Reading the interface of a minibinder for a cupin protein

The target is a cupin domain-containing protein from Pinirhizobacter, or possibly one domain of it: MKKIAGKGALLMAVTCAACGAAGPAMAGTIDIVRKPLLSASLAAGTRVGRVEVKEITLAEGQPTGRHQHPAPVICYVVKGTILFQVEGQPAGEYPAGSAIFEPANTVIEHFDPVGGPATFVANYLLEEEDQPLIQMLPPGGT

The starting binder has 94 residues: SSSDAVRFELTDDPAENAARRARMIELLRAYTEAQRLNMARFMYHQLSEESWRFFIEVLAEHFPYEDPELNRTQERYARGEISADEFGAFLRSR

The site comprises the target's K54–L58 strand, the following loop through H69, nearby Y124, and the C-terminal stretch P132–P139. The binder meets it with an N-terminal loop, its first two helices and the loop between them. All structures and binding effects here are computed, with none measured in the laboratory. Each design is made from, and compared with, the best one so far, called the parent. Changes always refer to binder residues.

We begin with V6I/Y31M/Q46S. V6, in the N-terminal loop, makes a backbone-to-backbone hydrogen bond with target M136. Y31, after helix 1, rests on target P138 and P139 and hydrogen-bonds to the backbone of R66 and L137. Q46, in helix 2, bonds to target Y124 and touches I134. Once these changes are in the sequence, predicted affinity is lower. The binder cannot be placed reliably. Losing the tyrosine hydroxyl or the glutamine's reach could be responsible, but the effects cannot be separated.

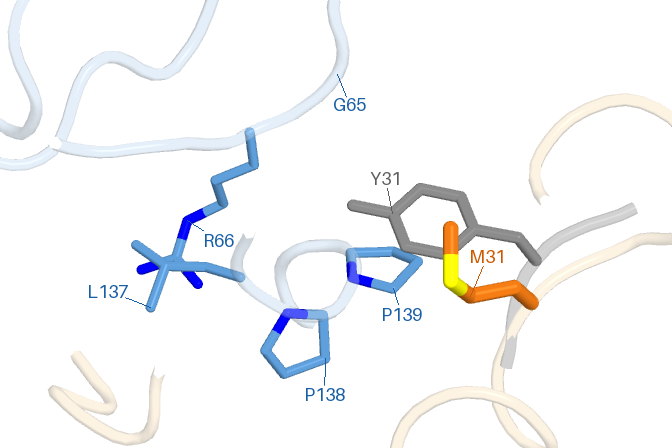
Y31M near target R66 and L137–P139, with the old side chain gray, the new one orange and target residues blue. Here and below, any dashes link polar atoms that lie close in one sampled model; the discussion ignores those that don't recur across predictions.

E9N/M43L alters E9, a loop residue against target P132, and M43, which lies on target I134 and M136 from helix 2. The predicted effect on binding is neutral, and the parent stays. Both replacements keep those contacts, although binder R7 leaves P132. Leucine is aliphatic and close to methionine in size, so it plausibly fills the same space.

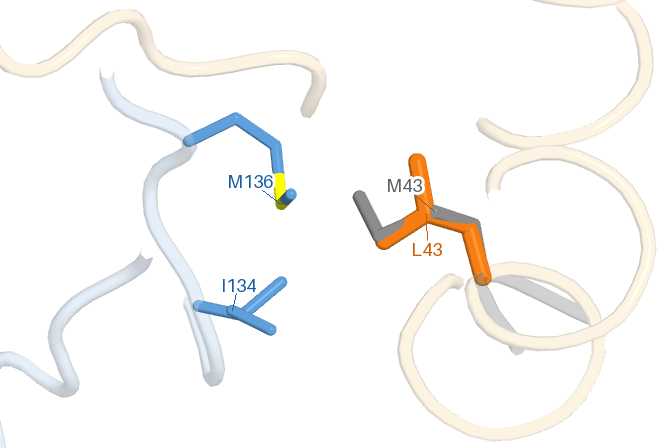
M43L with target I134 and M136.

F42R replaces a helix 2 ring that sits among target I56, L58, T64 and I134. The expected effect on affinity is strongly detrimental. No dependable binding arrangement emerges. Arginine probably pays heavily for shedding water in such nonpolar surroundings.

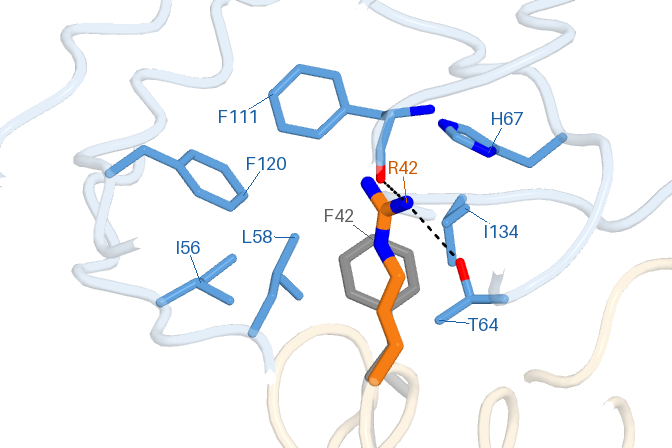
F42R among target I56, L58, T64, H67 and I134.

H45Y changes a helix 2 histidine lying against target I56. This variant has higher predicted affinity and becomes the parent. Tyrosine touches the same isoleucine, and its larger, less polar ring may cover it better.

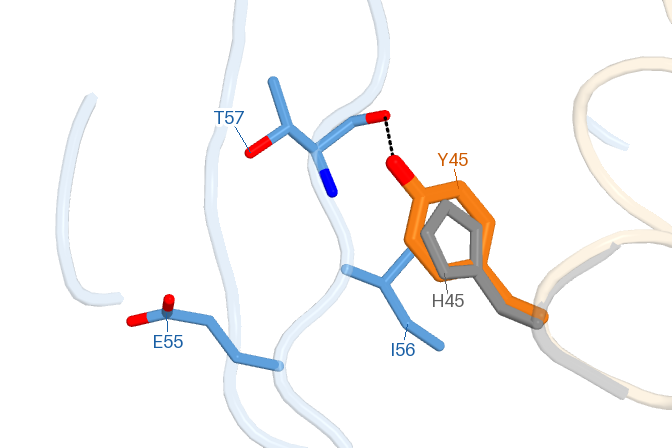
H45Y beside target E55, I56 and T57.

Y45Q then exchanges that ring on target I56 for an amide. The variant's affinity seems, by prediction, lower than the parent's. Glutamine still reaches I56, but a flexible polar chain probably makes a poorer cover than a flat ring. Tyrosine stays.

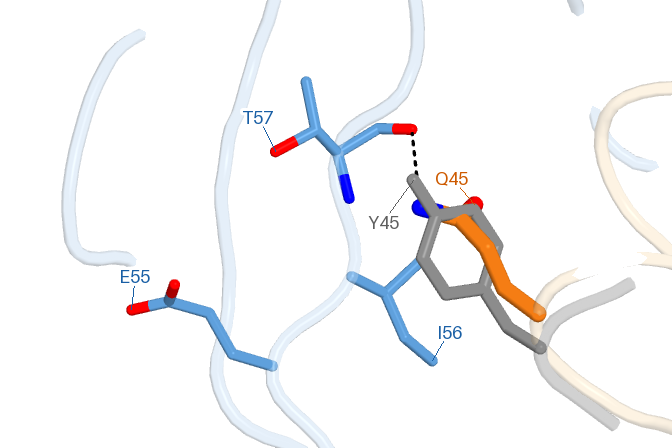
Y45Q beside target E55, I56 and T57.

M43F returns to the methionine on target I134 and M136. With phenylalanine in place, modelled affinity is much lower. The complex has no trustworthy geometry. Since leucine is tolerated, this spot seems to accept aliphatic chains but lack room for a rigid ring.

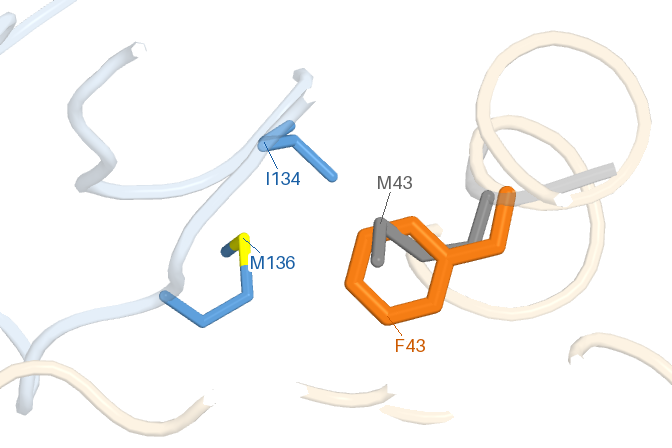
M43F with target I134 and M136.

D4G/R7E changes the N-terminal loop, where D4 touches target P138 and R7 lies along target P132 and Q135. The computed effect on binding is strongly favorable, making this the parent. E7 keeps the P132 contact and hydrogen-bonds to Q135, while G4 only grazes target M136–P138. Binder A5 leaves target Q68 and Q135, and binder F42 leaves I56. The new hydrogen bond is a plausible source of the gain, though glycine's flexibility could contribute.

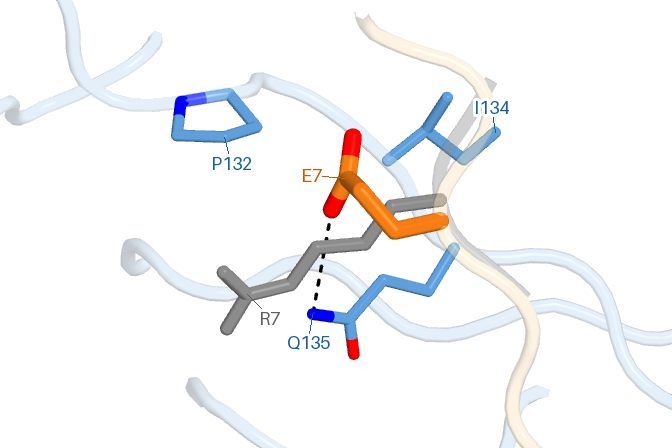
R7E near target P132, I134 and Q135.

L27Y/M43E changes L27, which lies across target M136, L137 and P138 from helix 1, and M43, on target I134 and M136. The predicted effect on affinity is severely detrimental. The binder's position becomes uncertain. Burying a carboxylate against hydrophobic side chains is usually costly, and tyrosine may crowd the leucine's space, so either could explain it.

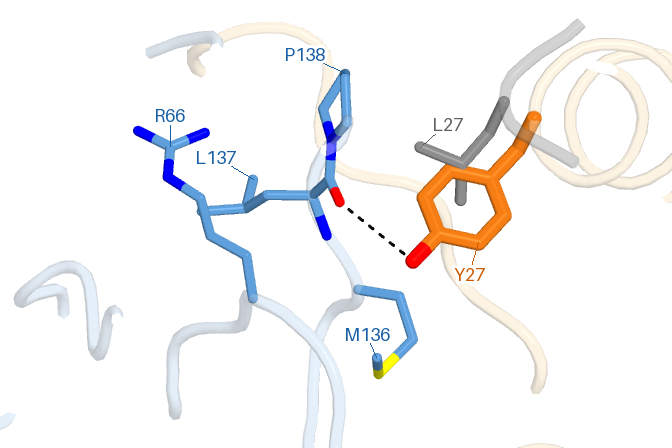
L27Y near target R66 and M136–P138.

A5W enlarges a loop alanine that now touches only target L137. Against the parent, this variant has lower predicted affinity. Yet tryptophan adds contacts with target Q68 and Q135, and binder F42 regains I56. The contacts do not explain the loss, though the bulky ring may strain the loop.

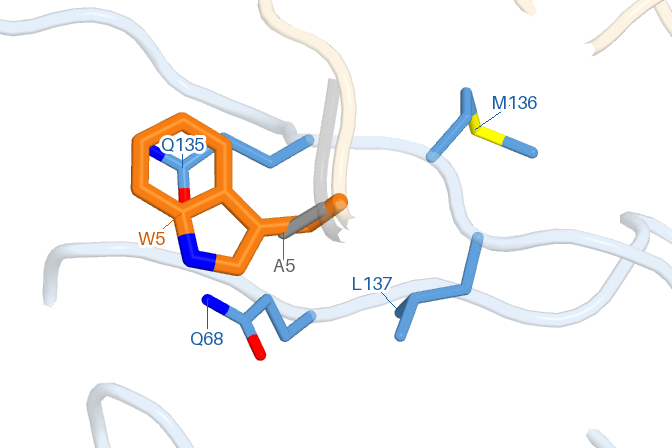
A5W among target Q68 and Q135–L137.

In S1L/S2Q/F42L, the two terminal serines only brush the target around Q68, while F42 contacts target T64 and I134. The variant's computed affinity appears far below the parent's. L1 reaches target Q135, and Q2 touches Q68 and V107 and bonds to the N105 backbone, but L42 loses I134. Underfilling the hydrophobic patch is the likeliest cause, consistent with F42R, although it is not isolated here.

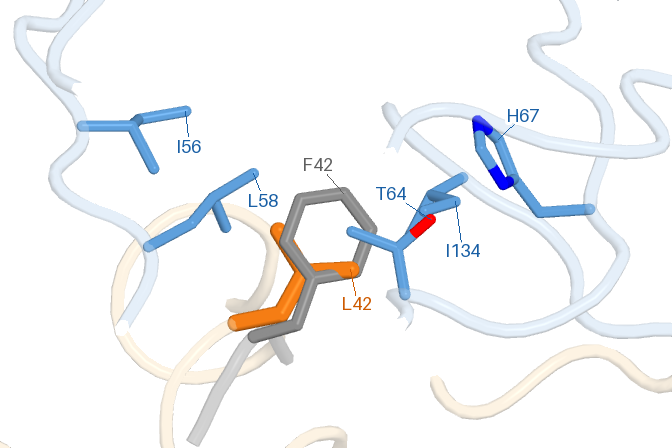
F42L among target I56, L58, T64, H67 and I134.

E9R/Y31F changes E9, on target P132, and Y31, which covers target P138 and P139 and bonds to the L137 backbone. Once both are in, affinity is expected to be much lower. R9 gains a salt bridge with target D130 and backbone hydrogen bonds to D130 and Q131. F31 keeps the proline contacts but lacks the hydroxyl for the L137 bond, and binder A30 leaves target P139. That hydroxyl may matter more than a probably exposed salt bridge, but the arginine could also be at fault.

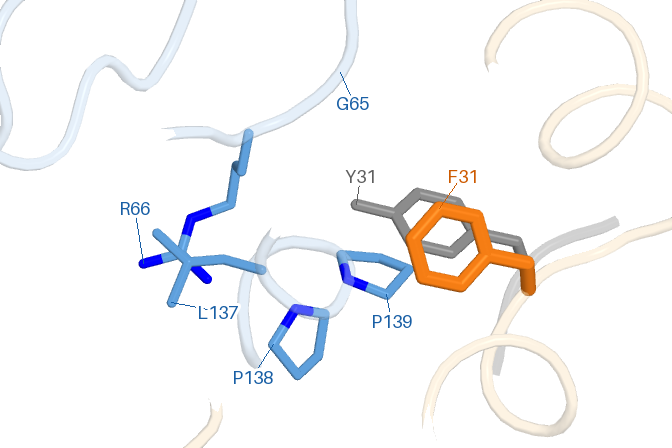
Y31F near target R66 and L137–P139.

E9M changes the glutamate on target P132 alone. Its predicted effect on binding is unfavorable. Methionine keeps P132 and adds target D130, so lost contacts are not the explanation. A hydrophobic chain may simply be poorly suited to this partly polar edge.

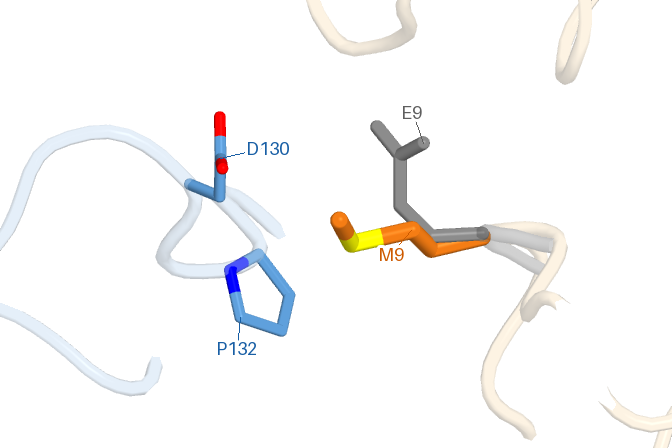
E9M with target D130 and P132.

S1A/F8R/Y45A involves S1, which skims target Q68 and N105, loop residue F8, on target M136, and Y45, which covers target I56 and has a backbone hydrogen bond with K54. The modelled effect on affinity is strongly detrimental. No convincing complex forms. Removing two aromatic rings from nonpolar partners is the likely reason, with neither one singled out.

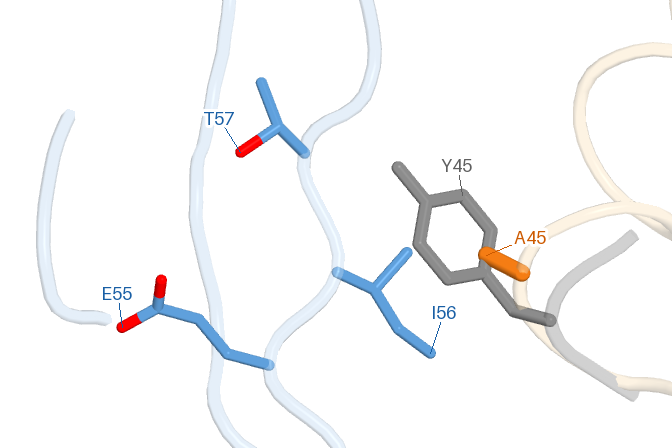
Y45A beside target E55, I56 and T57.

E7M/L27G changes E7, which touches target P132 and bonds to Q135, and L27, on target M136–P138. This variant's predicted affinity is far lower than the parent's. M7 keeps both neighbors without the hydrogen bond, and G27 makes no lasting contact. Binder A5 and A30 also leave target L137 and P139. Glycine probably opens a gap and may loosen helix 1, adding to any cost of the missing bond.

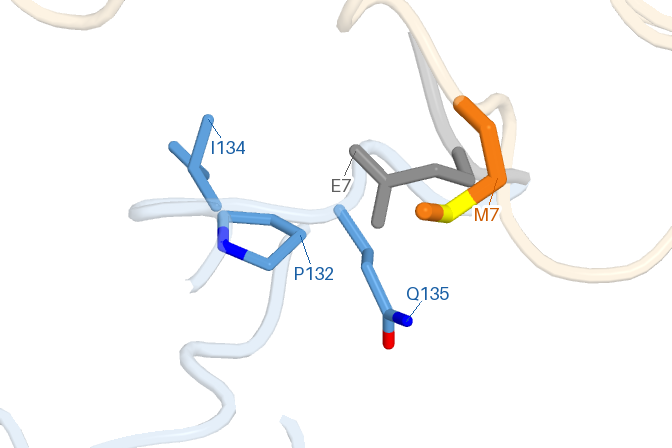
E7M near target P132, I134 and Q135.

A5F/Y45M changes the alanine on target L137 and the tyrosine on target I56. Judging by the prediction, affinity is much lower than the parent's. F5 adds target Q68 and Q135, and M45 keeps the tyrosine's contacts, but binder E7, L27 and A30 lose target P132, M136 and P139, respectively. A ring at position 5 may displace the binder, and position 45 again lacks an aromatic face, so both are suspects.

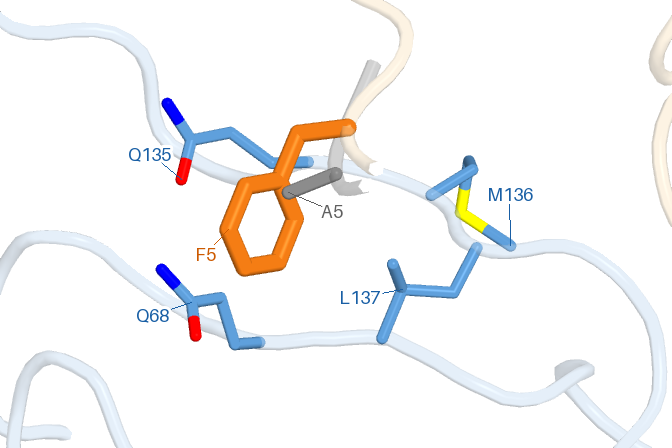
A5F among target Q68 and Q135–L137.

G4D/F8L restores aspartate where glycine grazes target M136–P138 and replaces the phenylalanine on M136. With both in the sequence, predicted affinity is essentially unchanged, so the parent is kept. D4 touches P138 again and L8 holds M136, while binder A5 leaves target L137. Unless the changes offset each other, position 8 accepts a smaller hydrophobe, and the earlier gain owes more to E7 than to G4.

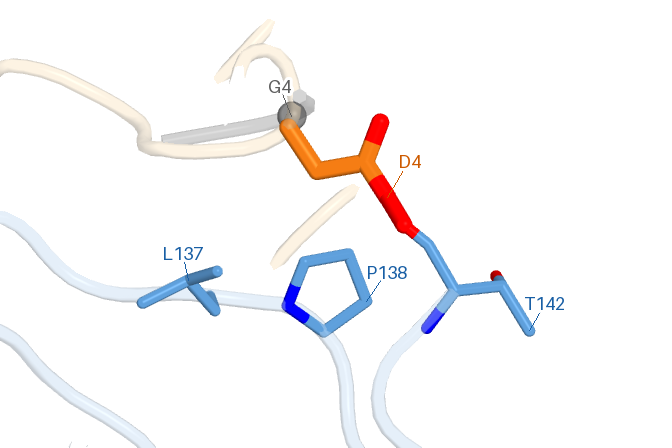
G4D near target L137, P138 and T142.

S2A removes the hydroxyl from a serine that lightly brushes target Q68, V107 and L137. The computed effect on binding is neutral, and the change is not kept. Alanine brushes the same residues, suggesting that the hydroxyl contributes little in this parent.

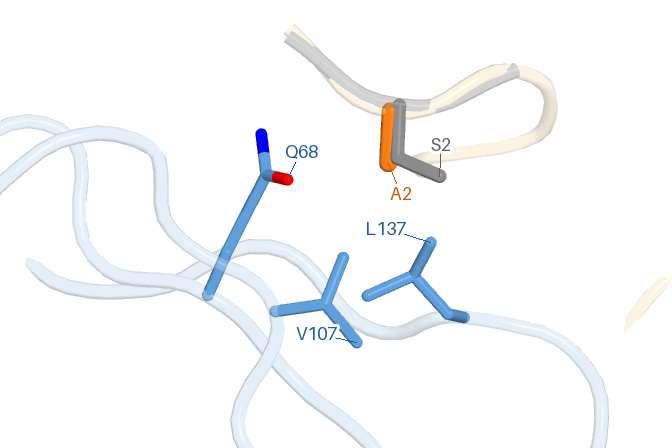
S2A near target Q68, V107 and L137.

S1Q/E7S changes S1, loosely near target Q68 and N105, and E7, with its target P132 contact and Q135 bond. The expected effect on affinity is detrimental. Q1 has no persistent partner and S7 scarcely reaches either residue, although binder Y31 gains a bond to the target R66 backbone. Serine is probably too short to replace glutamate, though Q1 may share the blame.

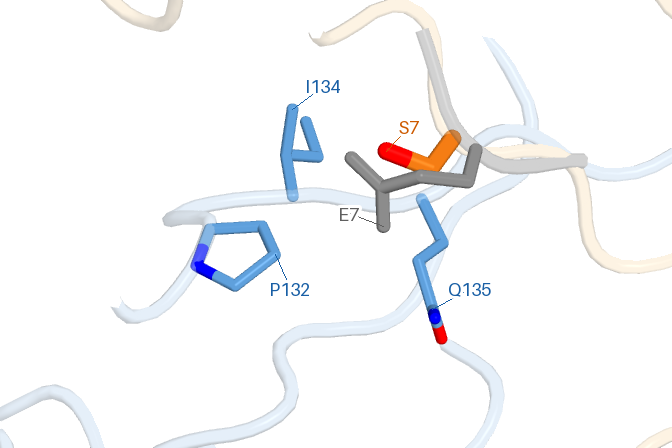
E7S near target P132, I134 and Q135.

S3K/N38Q/E57Q changes S3, just grazing target L137, N38, against target Q62 from helix 2, and E57, in helix 3 with no stable target contact. This variant has higher predicted affinity and becomes the parent. Q38 hydrogen-bonds to the backbone of target A59 and Q62 and lies along Q62–T64, while K3 and Q57 remain peripheral. Binder Y31 gains target G65 and the R66 backbone bond, though binder E9 and R41 leave P132 and Q62. Glutamine's extra methylene probably lets the amide at position 38 reach the loop, but the two charge changes could also help.

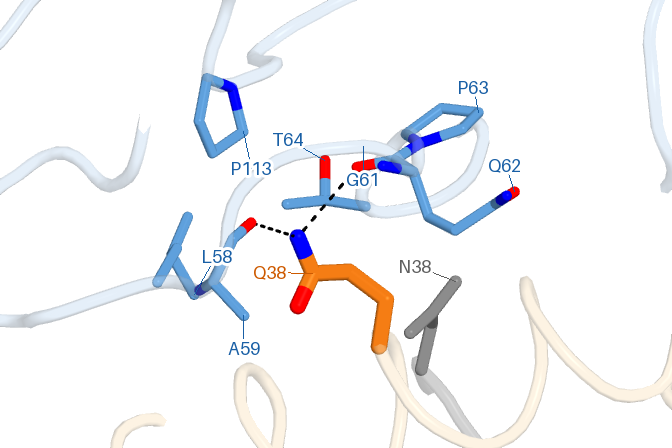
N38Q beside target L58, A59 and G61–T64.

That design is the best overall, carrying S3K/D4G/R7E/N38Q/H45Y/E57Q, with a confidently modelled interface and predicted binding far stronger than at the start: SSKGAVEFELTDDPAENAARRARMIELLRAYTEAQRLQMARFMYYQLSEESWRFFIQVLAEHFPYEDPELNRTQERYARGEISADEFGAFLRSR

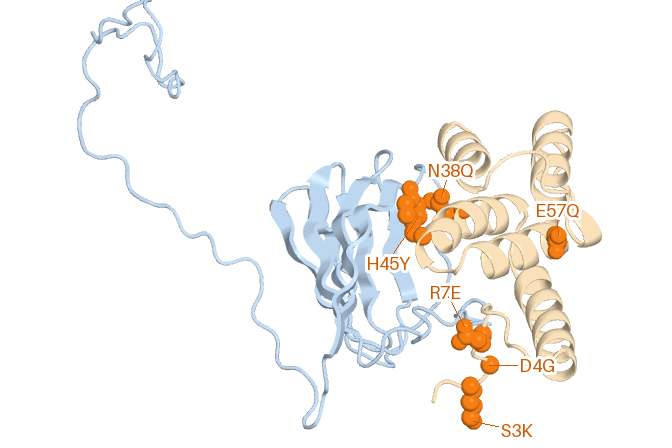
The whole final complex, with the target pale blue, the binder pale orange and side chains that differ from the start as orange spheres.

The predictions favor a well-fitted hydrophobic center. Binder position 42 suits phenylalanine against target L58, T64, H67 and I134. Position 43 takes methionine or leucine on target I134 and M136, and position 45 does best with tyrosine over target I56. With less direct evidence, they favor leucine at 27 and phenylalanine or leucine at 8, both on target M136.

Around that center, the favored polar side chains are long enough to reach a hydrogen-bond partner: binder E7 to target Q135, Y31 to the R66 and L137 backbone, Q38 to the A59 and Q62 backbone, and Q46 to Y124. Binder V6 adds its backbone bond with target M136. Support for these comes from combined changes, so their individual worth is less certain.

The predictions argue against charge in the hydrophobic center, an aromatic ring at 5 or 43, methionine at 9, and shrinking 27, 42 or 45. Extra contacts from the binder's N-terminal loop repeatedly accompany weaker predicted binding, so the fit of the central residues is the better guide.